A nanobody against the SET domain of SETD7

The starting design was a 123-residue nanobody that sat against the SET domain of the histone-lysine N-methyltransferase SETD7 from Halocynthia roretzi, using CDR2, CDR3 and part of its framework.

Target sequence: ELVYAAPSKIPNAGEGLYAKCDVDQDTVMAFYNGVRLKQDEVENRDWSQNSNTISLTDDIAIDVPEEYVSTDNYCASLGHKVNHSFDPNCRYDIYQHPRFGFIKCVRTIRGVSEGDELTVHYT

Starting nanobody: EVQLVESGGGLVKPGGSLRLSCAASGFTLSDYTMAWFRQAPGKEREFVSAISDYGTIVYADSVKGRFTISRDNAKNSLYLQMNSLRAEDTAVYYCAADFSDDNRGFLGFGWVWGQGTLVTVSS

Predicted structure:
């Protein structure tokens, strides 16, 4: 367990994800997993439902439904808790999970110290 | 013009080997996640392997240990070395590049596909 959720240091960002200890570059900090949706399901619904949706393949996305966004209700995958920065310390990357199969993860792109908030660039 | 052109498919006996190639033009292959997918007759297209722009390599469980993905940035080409082939590996194999911005709030799918190359594994 390399991360914890807590209020973000970023104004108006709600919760963020933080490092529990010092970690090196290229470390997988969290998984981005959830419900798999087909392209047409994502494209045909209200855009407000897609804030925690990330692409996986050409026709499959991973979504964390609104009722599971809070760690009170869902803590099996914390990748959706990572906030945006233009100077990030992490990135989304591909990952083959032994149980979940092909998913996305949050991976450090430089060394990160205990207590640092983890961030990615939402291109 | 962005293009992906697969080659190297053919007929091979069980236990044999083939090497698939995918020549990319119109973009720099190493700037994108590149993947192999396959589609057997009457089946949905399935993920085989990917190499991310960051250099992470993943495999579907069904091919892990038998297939090796690689790229040659100087030739702007992607490869799939397939060993220990089985009848269930029979499919059209597709090279694909992920041009979606792989981001939060996913707004669409933007993969580019090759035409496919047929691999038949049969006695």
């Amino acid at each position: 367990e390399l991360v914890y959720a807590a209020p973000s240091k970023i104004p108006n960002a709600g919760e963020g994800l933080y490092a529990k200890c010092d970690v090196d570059q290229d470390t997988v900090m969290a998984f981005y997993n959830g419900v798999r949706l087909k392209q047409d399901e994502v494209e045909n619904r209200d855009w407000s439902q897609n804030s925690n949706t990330i692409s996986l393949t050409d026709d499959i996305a991973i979504d964390v439904p609104e009722e599971y966004v809070s760690t009170d209700n869902y803590c099996a995958s914390l990748g959706h808790k990572v906030n945006h920065s233009f100077d990030p310390n992490c990135r989304y990357d591909i990952y083959q999970h032994p149980r979940f199969g092909f998913i996305k993860c949050v991976r450090t792109i430089r060394g990160v110290s205990e207590g640092d908030e983890l961030t990615v660039h939402y291109t | 013009e962005v293009q992906l052109v697969e080659s190297g498919g053919g007929l091979v006996k069980p236990g044999g080997s083939l090497r698939l190639s995918c020549a990319a033009s119109g973009f720099t292959l190493s700037d994108y996640t590149m993947a192999w997918f396959r589609q057997a007759p009457g089946k949905e297209r399935e993920f085989v392997s990917a190499i991310s722009d960051y250099g992470t390599i993943v495999y579907a469980d069904s091919v892990k240990g038998r297939f090796t993905i690689s790229r040659d940035n100087a030739k702007n080409s992607l490869y799939l070395q397939m060993n220990s082939l089985r009848a269930e590996d029979t499919a059209v194999y597709y090279c694909a590049a992920d041009f979606s911005d792989d981001n939060r709030g996913f707004l669409g799918f933007g993969w580019v596909w090759g035409q496919g190359t047929l691999v038949t594994v049969s006695s």

Every structure and binding verdict here came from computation, with no experiment behind it. Residues are numbered sequentially along each chain, not by an antibody scheme.

CDR2 lay along the target strand from Arg91 to Gln96. In CDR3, Arg104 reached in among the target's Tyr32, His80 and Tyr122, while Phe109 and Trp111 rested on the target loop around Asp58. Framework residues Glu44 and Arg45 formed salt bridges with the target's Lys38 and Asp58, respectively. Each candidate was made from the best design so far, the parent, and compared with it.

1. Y54W+V58M changed CDR2 in two places. Tyr54 had hydrogen-bonded to the target's Asp26 and leaned on Arg91, Arg107 and Ile109, while Val58 had nestled against the target's Ile94, Tyr95, Gln96 and Phe102. The candidate was less likely to bind, by the model. It could not be placed reliably, so although the larger side chains may have crowded the interface, neither could be singled out.

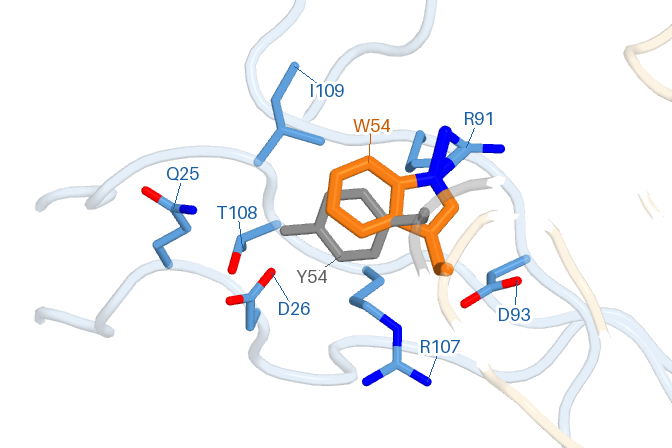
Y54W near target Asp26, Arg91, Arg107 and Ile109, with the old side chain in gray, the new one in orange and target residues in blue. The close-ups each come from a single predicted structure, whose polar contacts are dashed; only those that persist from model to model count as bonds in the text.

2. Y54Q+D102S replaced the same tyrosine along with Asp102, which had formed a salt bridge with the target's Lys104. The pair was predicted to weaken binding greatly. No trustworthy pose emerged. Losing the aromatic ring, the negative charge or both could have been responsible.

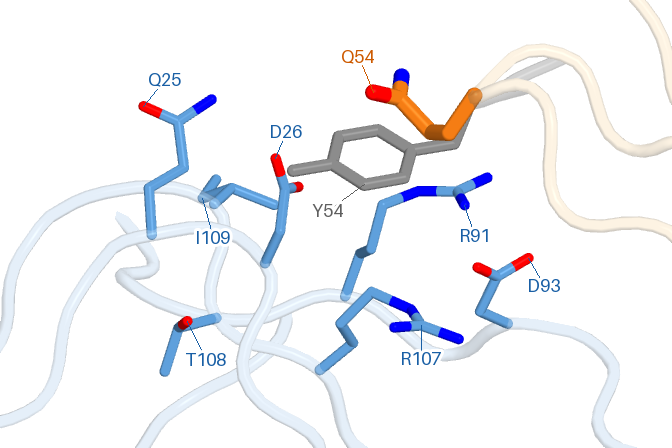
Y54Q beside target Asp26, Arg91, Asp93 and Arg107.

3. N103H+F109Y altered Asn103, which had hydrogen-bonded to the target's Thr123 and touched Tyr122, and Phe109, which had rested on the target's Gln39 and Asp58. The calculation disfavored it. His103 still held the backbone of target Thr123, but Tyr109 only grazed target Glu43, and the binder's Arg45 lost its salt bridge. New contacts from the binder's Leu107 and Gly108 apparently did not compensate.

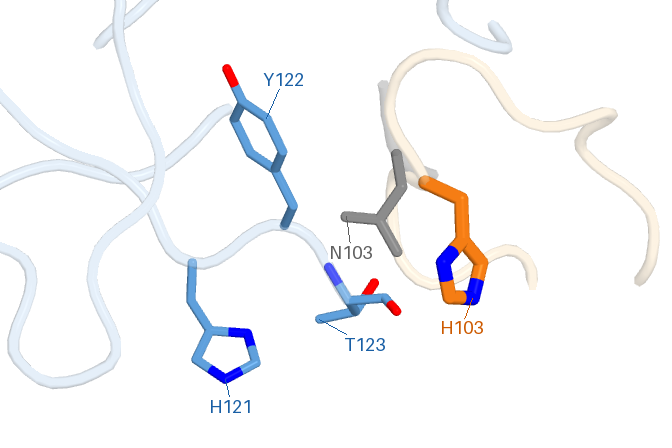
N103H beside target His121, Tyr122 and Thr123.

4. G108K put a long, positive side chain on a CDR3 glycine that had no lasting contact with the target. Predicted binding stayed about the same, and the parent was kept. Lys108 found no steady partner either, which suggested that it pointed into solvent.

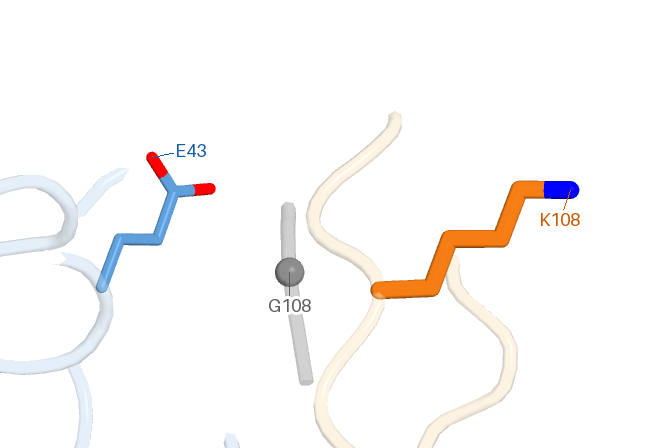
G108K with target Glu43.

5. F106Y added a hydroxyl to Phe106, whose ring had lain against Val42 in a target helix. Expected affinity was essentially unchanged, and the mutation was not adopted. Tyr106 lay against target Trp47 instead, so either ring seemed acceptable here. The binder's Arg45 again lost its salt bridge, hinting that this pairing mattered little.

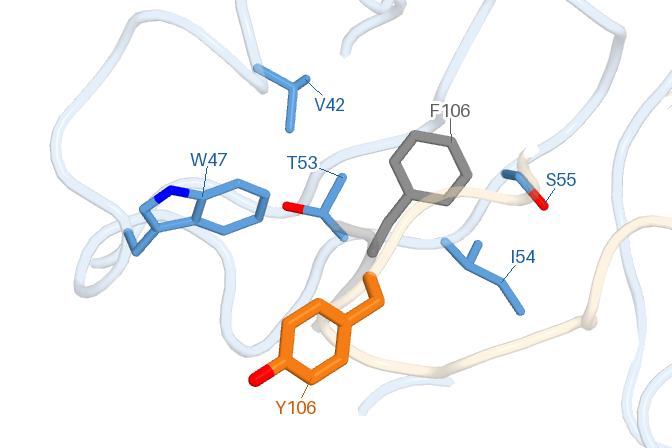
F106Y near target Val42, Trp47 and Thr53.

6. V58Y, on its own, put a large aromatic ring where valine had met the target's Ile94, Tyr95, Gln96 and Phe102. This was expected to reduce affinity sharply. The model offered no dependable placement, and the simplest inference was that tyrosine overfilled a space suited to a compact side chain.

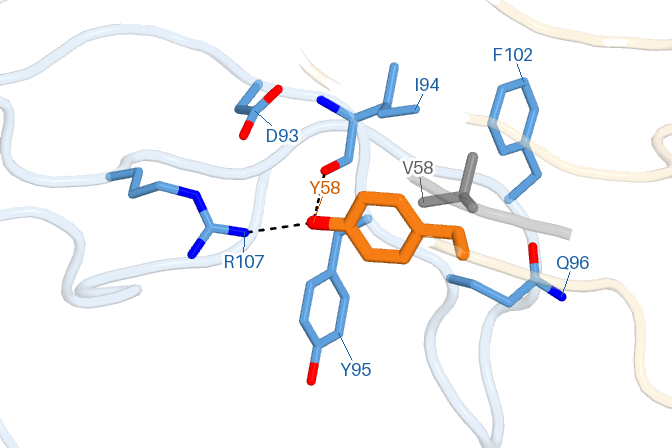
V58Y among target Ile94, Tyr95, Gln96 and Phe102.

7. F109N+W111Q exchanged two aromatics for amides. Phe109 had covered the target's Gln39 and Asp58, and Trp111 its Thr57 and Asp58. By the model, this candidate was far less likely to bind. Its pose was uncertain, but the small polar groups probably could not replace broad rings, which can cover even polar residues well.

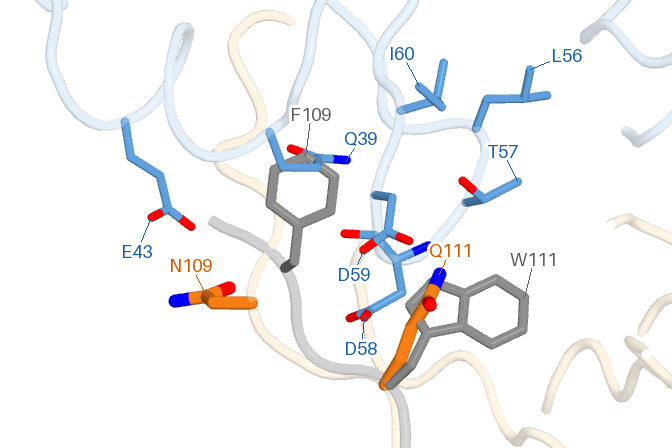
F109N+W111Q near target Gln39, Thr57 and Asp58.

8. D102R+G108V reversed the charge that had paired with the target's Lys104 and added a side chain at the unengaged Gly108. The calculation had no real preference, so the parent stayed. Arg102 brushed the target's Ile54, Tyr92, Tyr122 and Thr123, and Val108 made no steady contact. The salt bridge thus appeared dispensable in this setting.

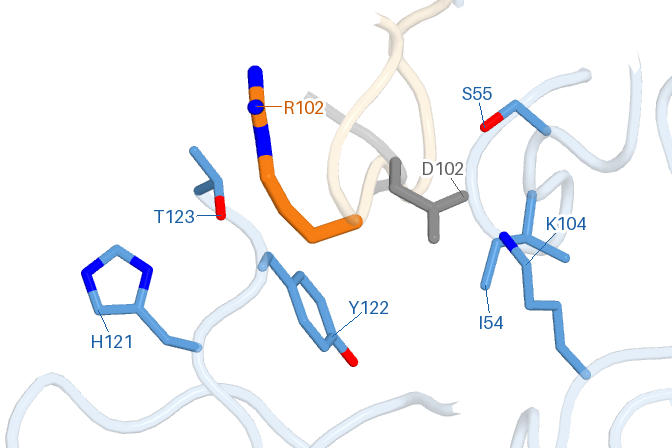
D102R near target Ile54, Lys104, Tyr122 and Thr123.

9. N103S+G105W shortened the asparagine that had held the target's Thr123 and enlarged Gly105, whose backbone had hydrogen-bonded to that of target Thr53. The combination was predicted to weaken binding. There was no reliable structure to inspect. Tryptophan may have kept the two backbones apart, although the serine could also have contributed.

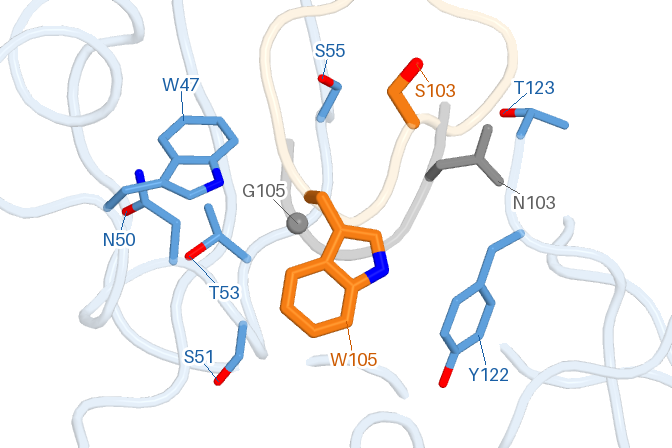
N103S+G105W with target Trp47, Thr53, Tyr122 and Thr123.

10. In A50I+R104Y, the alanine being replaced had only grazed the target's Ile94. The arginine had hydrogen-bonded to the target's Tyr32, Asn52, Tyr92 and Tyr122, and to its backbone at Ser51, His80 and Val82. The calculation strongly disfavored the candidate and gave it no convincing pose. Tyrosine cannot reproduce arginine's fan of hydrogen-bond donors, which was a likely cause, though added bulk at position 50 was not ruled out.

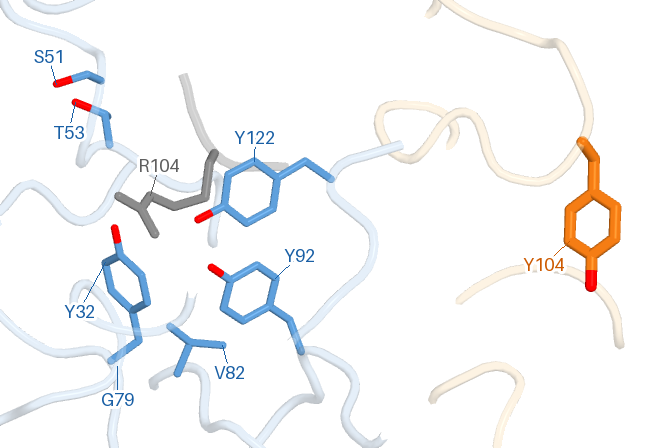
R104Y, with the variant laid onto the earlier design's pose, among target Tyr32, Ser51, Val82, Tyr92 and Tyr122.

11. D53E+L107P lengthened Asp53, the salt-bridge partner of target Arg91, and replaced Leu107, which had no persistent contact. The pair was predicted to strengthen binding, and this candidate became the parent. Pro107 settled against the target's Thr53, Ile54 and Ser55. Next to it, Gly108 gained a backbone hydrogen bond to target Ser55, and Phe109 reached target Val42 and Ala61. In CDR2, Glu53 had no steady partner and Tyr54 stopped leaning on target Asp26 and Arg107. Proline may have held CDR3 in a shape that fitted the strand, but neither mutation was tested alone.

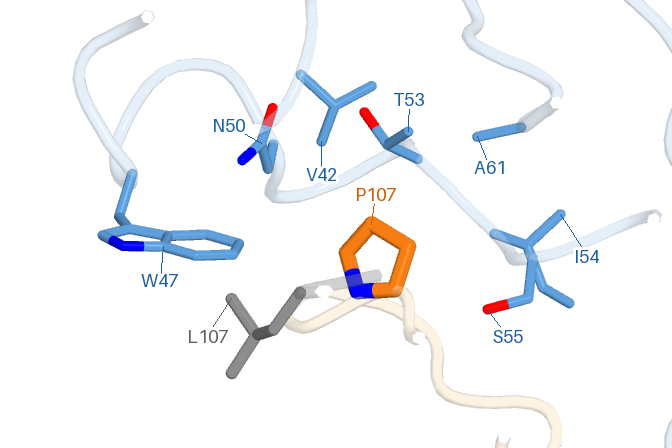
L107P, with the old binder laid onto the new pose, near target Trp47, Thr53, Ile54 and Ser55.

12. G110R placed arginine at another CDR3 glycine without a steady target contact. It was expected to enhance affinity and was carried forward with D53E+L107P. Arg110 itself did not engage the target. Elsewhere, Glu53 paired with target Arg91, Tyr54 and Thr56 engaged target Arg107, and Phe109 left target Val42. An indirect effect on loop shape was possible, but no local contact explained the gain.

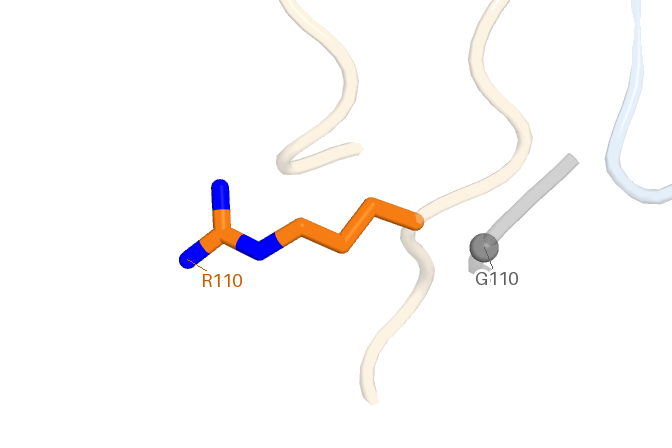
G110R, with no target residue close enough to be drawn.

13. Y54R replaced the ring that, in this parent, lay against the target's Asp93 and Arg107. The model rated the candidate less likely to bind. Arg54 made a salt bridge with target Asp26 but also sat near the positive target Arg91, and several CDR3 contacts disappeared. Repulsion and the loss of the ring plausibly outweighed the new pairing.

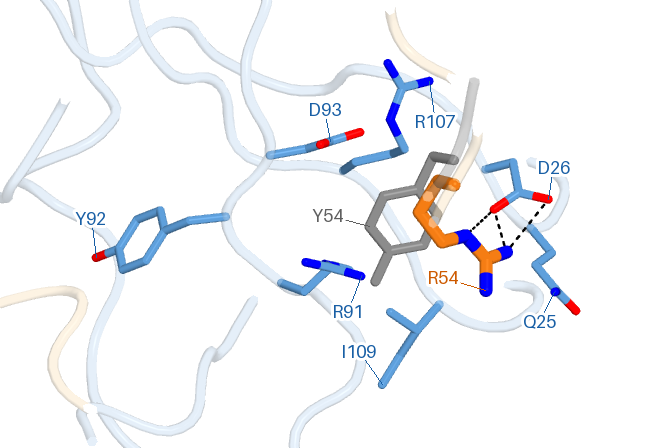
Y54R near target Asp26, Arg91, Asp93 and Arg107.

14. R104F+F109S removed the extensively hydrogen-bonded arginine and the ring that now spanned the target's Gln39, Ser55, Asp58, Asp59 and Ile60. Together they were expected to reduce affinity substantially. Phe104 kept only a contact with target Tyr122, Ser109 only one with target Gln39, and the binder's Gly108 lost its hydrogen bond. Both mutated sites gave up much of their hold, so either could have driven the decline.

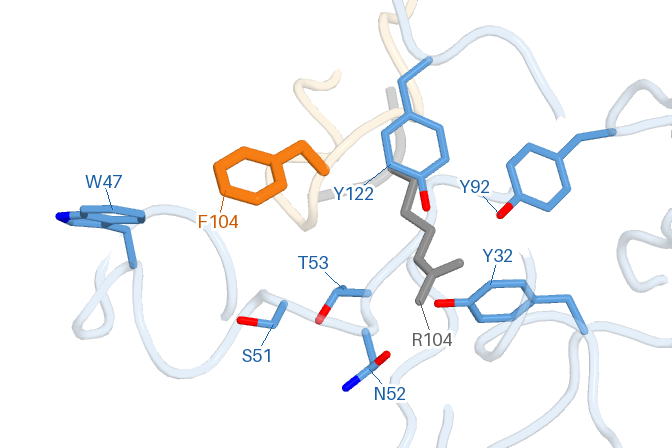
R104F among target Tyr32, Asn52, Tyr92 and Tyr122.

15. D102K reversed the charge of Asp102, which by now paired with target Arg91, touched target Tyr92 and made a backbone hydrogen bond to target Thr123. It was predicted to weaken binding markedly. Lys102 merely skimmed the target's Ile54, Tyr92 and Thr123. The binder's Tyr54, Arg104 and Gly108 also lost contacts, although Gly105 gained a backbone bond to target Asn50. Since arginine had been tolerated here in D102R+G108V, charge alone was an incomplete explanation. Perhaps the aspartate mattered more once it faced Arg91.

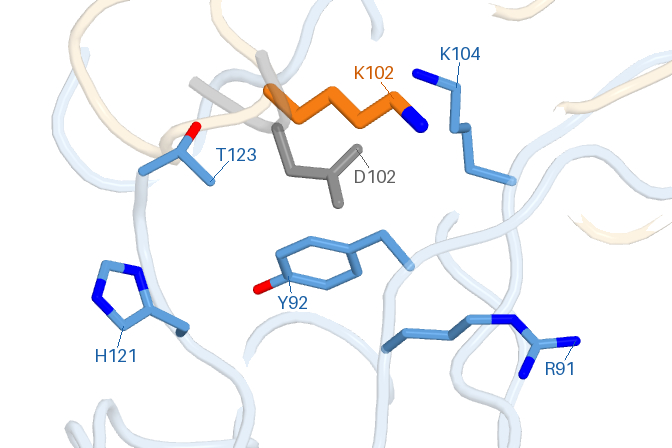
D102K beside target Arg91, Tyr92, Lys104 and Thr123.

16. V58I added a single carbon to the valine seated against the target's Ile94, Tyr95, Gln96 and Phe102. The mutation was disfavored by the calculation. Ile58 kept the same neighbors, but Glu53 lost target Arg91, Tyr54 lost target Arg107, and Arg104 lost its backbone bond to target Tyr122. Even this little extra bulk may have nudged the nanobody out of position.

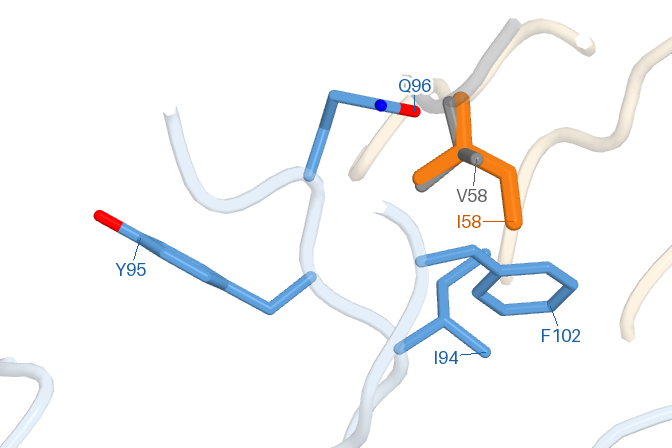
V58I against target Ile94, Tyr95, Gln96 and Phe102.

17. V58T+F106Y swapped that valine for a polar residue of similar size and added a hydroxyl to Phe106, now resting on target Trp47. The candidate was much less likely to bind, by the model. Thr58 made only glancing contact with the target's Ile94, Gln96 and Arg107, whereas Tyr106 stayed on Trp47. Because F106Y alone had been neutral, suspicion fell on lost hydrophobic contact at position 58, though that earlier comparison used a different parent.

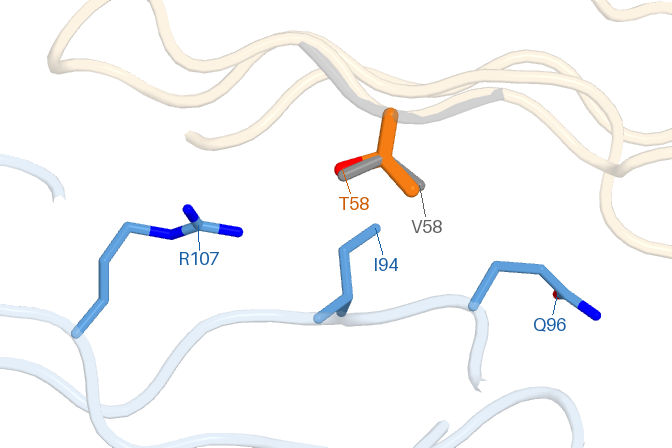
V58T, with the old binder laid onto the new pose, near target Ile94, Gln96 and Arg107.

18. N103D turned the amide that had hydrogen-bonded to target Thr123 into a carboxylate. Predicted affinity held roughly level, and the parent was retained. Asp103 only brushed target Thr53, and Gly108 lost its bond to target Ser55. Neither hydrogen bond, it seemed, was essential.

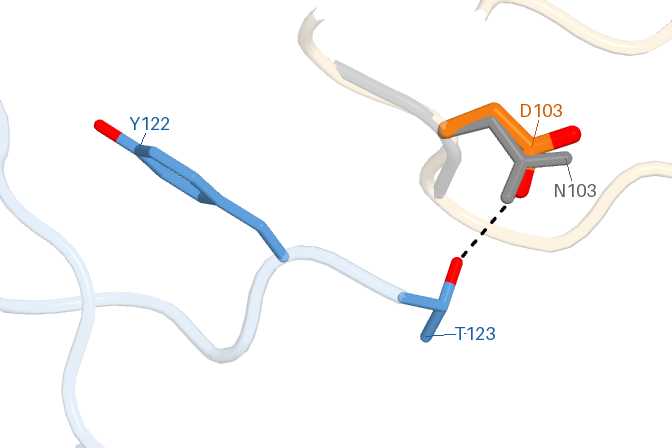
N103D beside target Tyr122 and Thr123.

The best design overall was candidate 12, carrying D53E+L107P+G110R. By the model it was far more likely to bind than the start, although its interface was predicted with only moderate confidence.

Final nanobody: EVQLVESGGGLVKPGGSLRLSCAASGFTLSDYTMAWFRQAPGKEREFVSAISEYGTIVYADSVKGRFTISRDNAKNSLYLQMNSLRAEDTAVYYCAADFSDDNRGFPGFRWVWGQGTLVTVSS

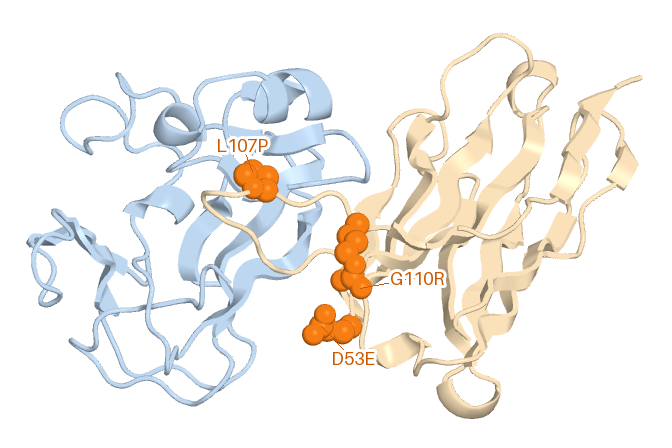
The whole final complex, with the target in pale blue, the binder in pale orange and the side chains that differ from the start as orange spheres.

For this target, the predictions favored a CDR3 with Arg104 hydrogen-bonding among the target's tyrosines and backbone, Gly105 and Pro107 lying along target Thr53 to Ser55, and aromatic Phe109 and Trp111 covering the target loop around Asp58. Much of that evidence came from paired mutations, so the individual shares remained uncertain. Arginine was preferred to glycine at binder position 110 despite making no steady contact, and aspartate to lysine at 102 when facing target Arg91. In CDR2, the favored arrangement had a small hydrophobic valine at 58, tyrosine at 54 and an acidic residue at 53.

Binder positions 103, 106 and 108 tolerated aspartate, tyrosine and lysine, respectively, without predicted benefit. The calculations argued against larger or more polar residues at 58, a positive charge at 54, and combinations that put an aromatic ring at 104 or 105 or stripped the rings from 109 and 111.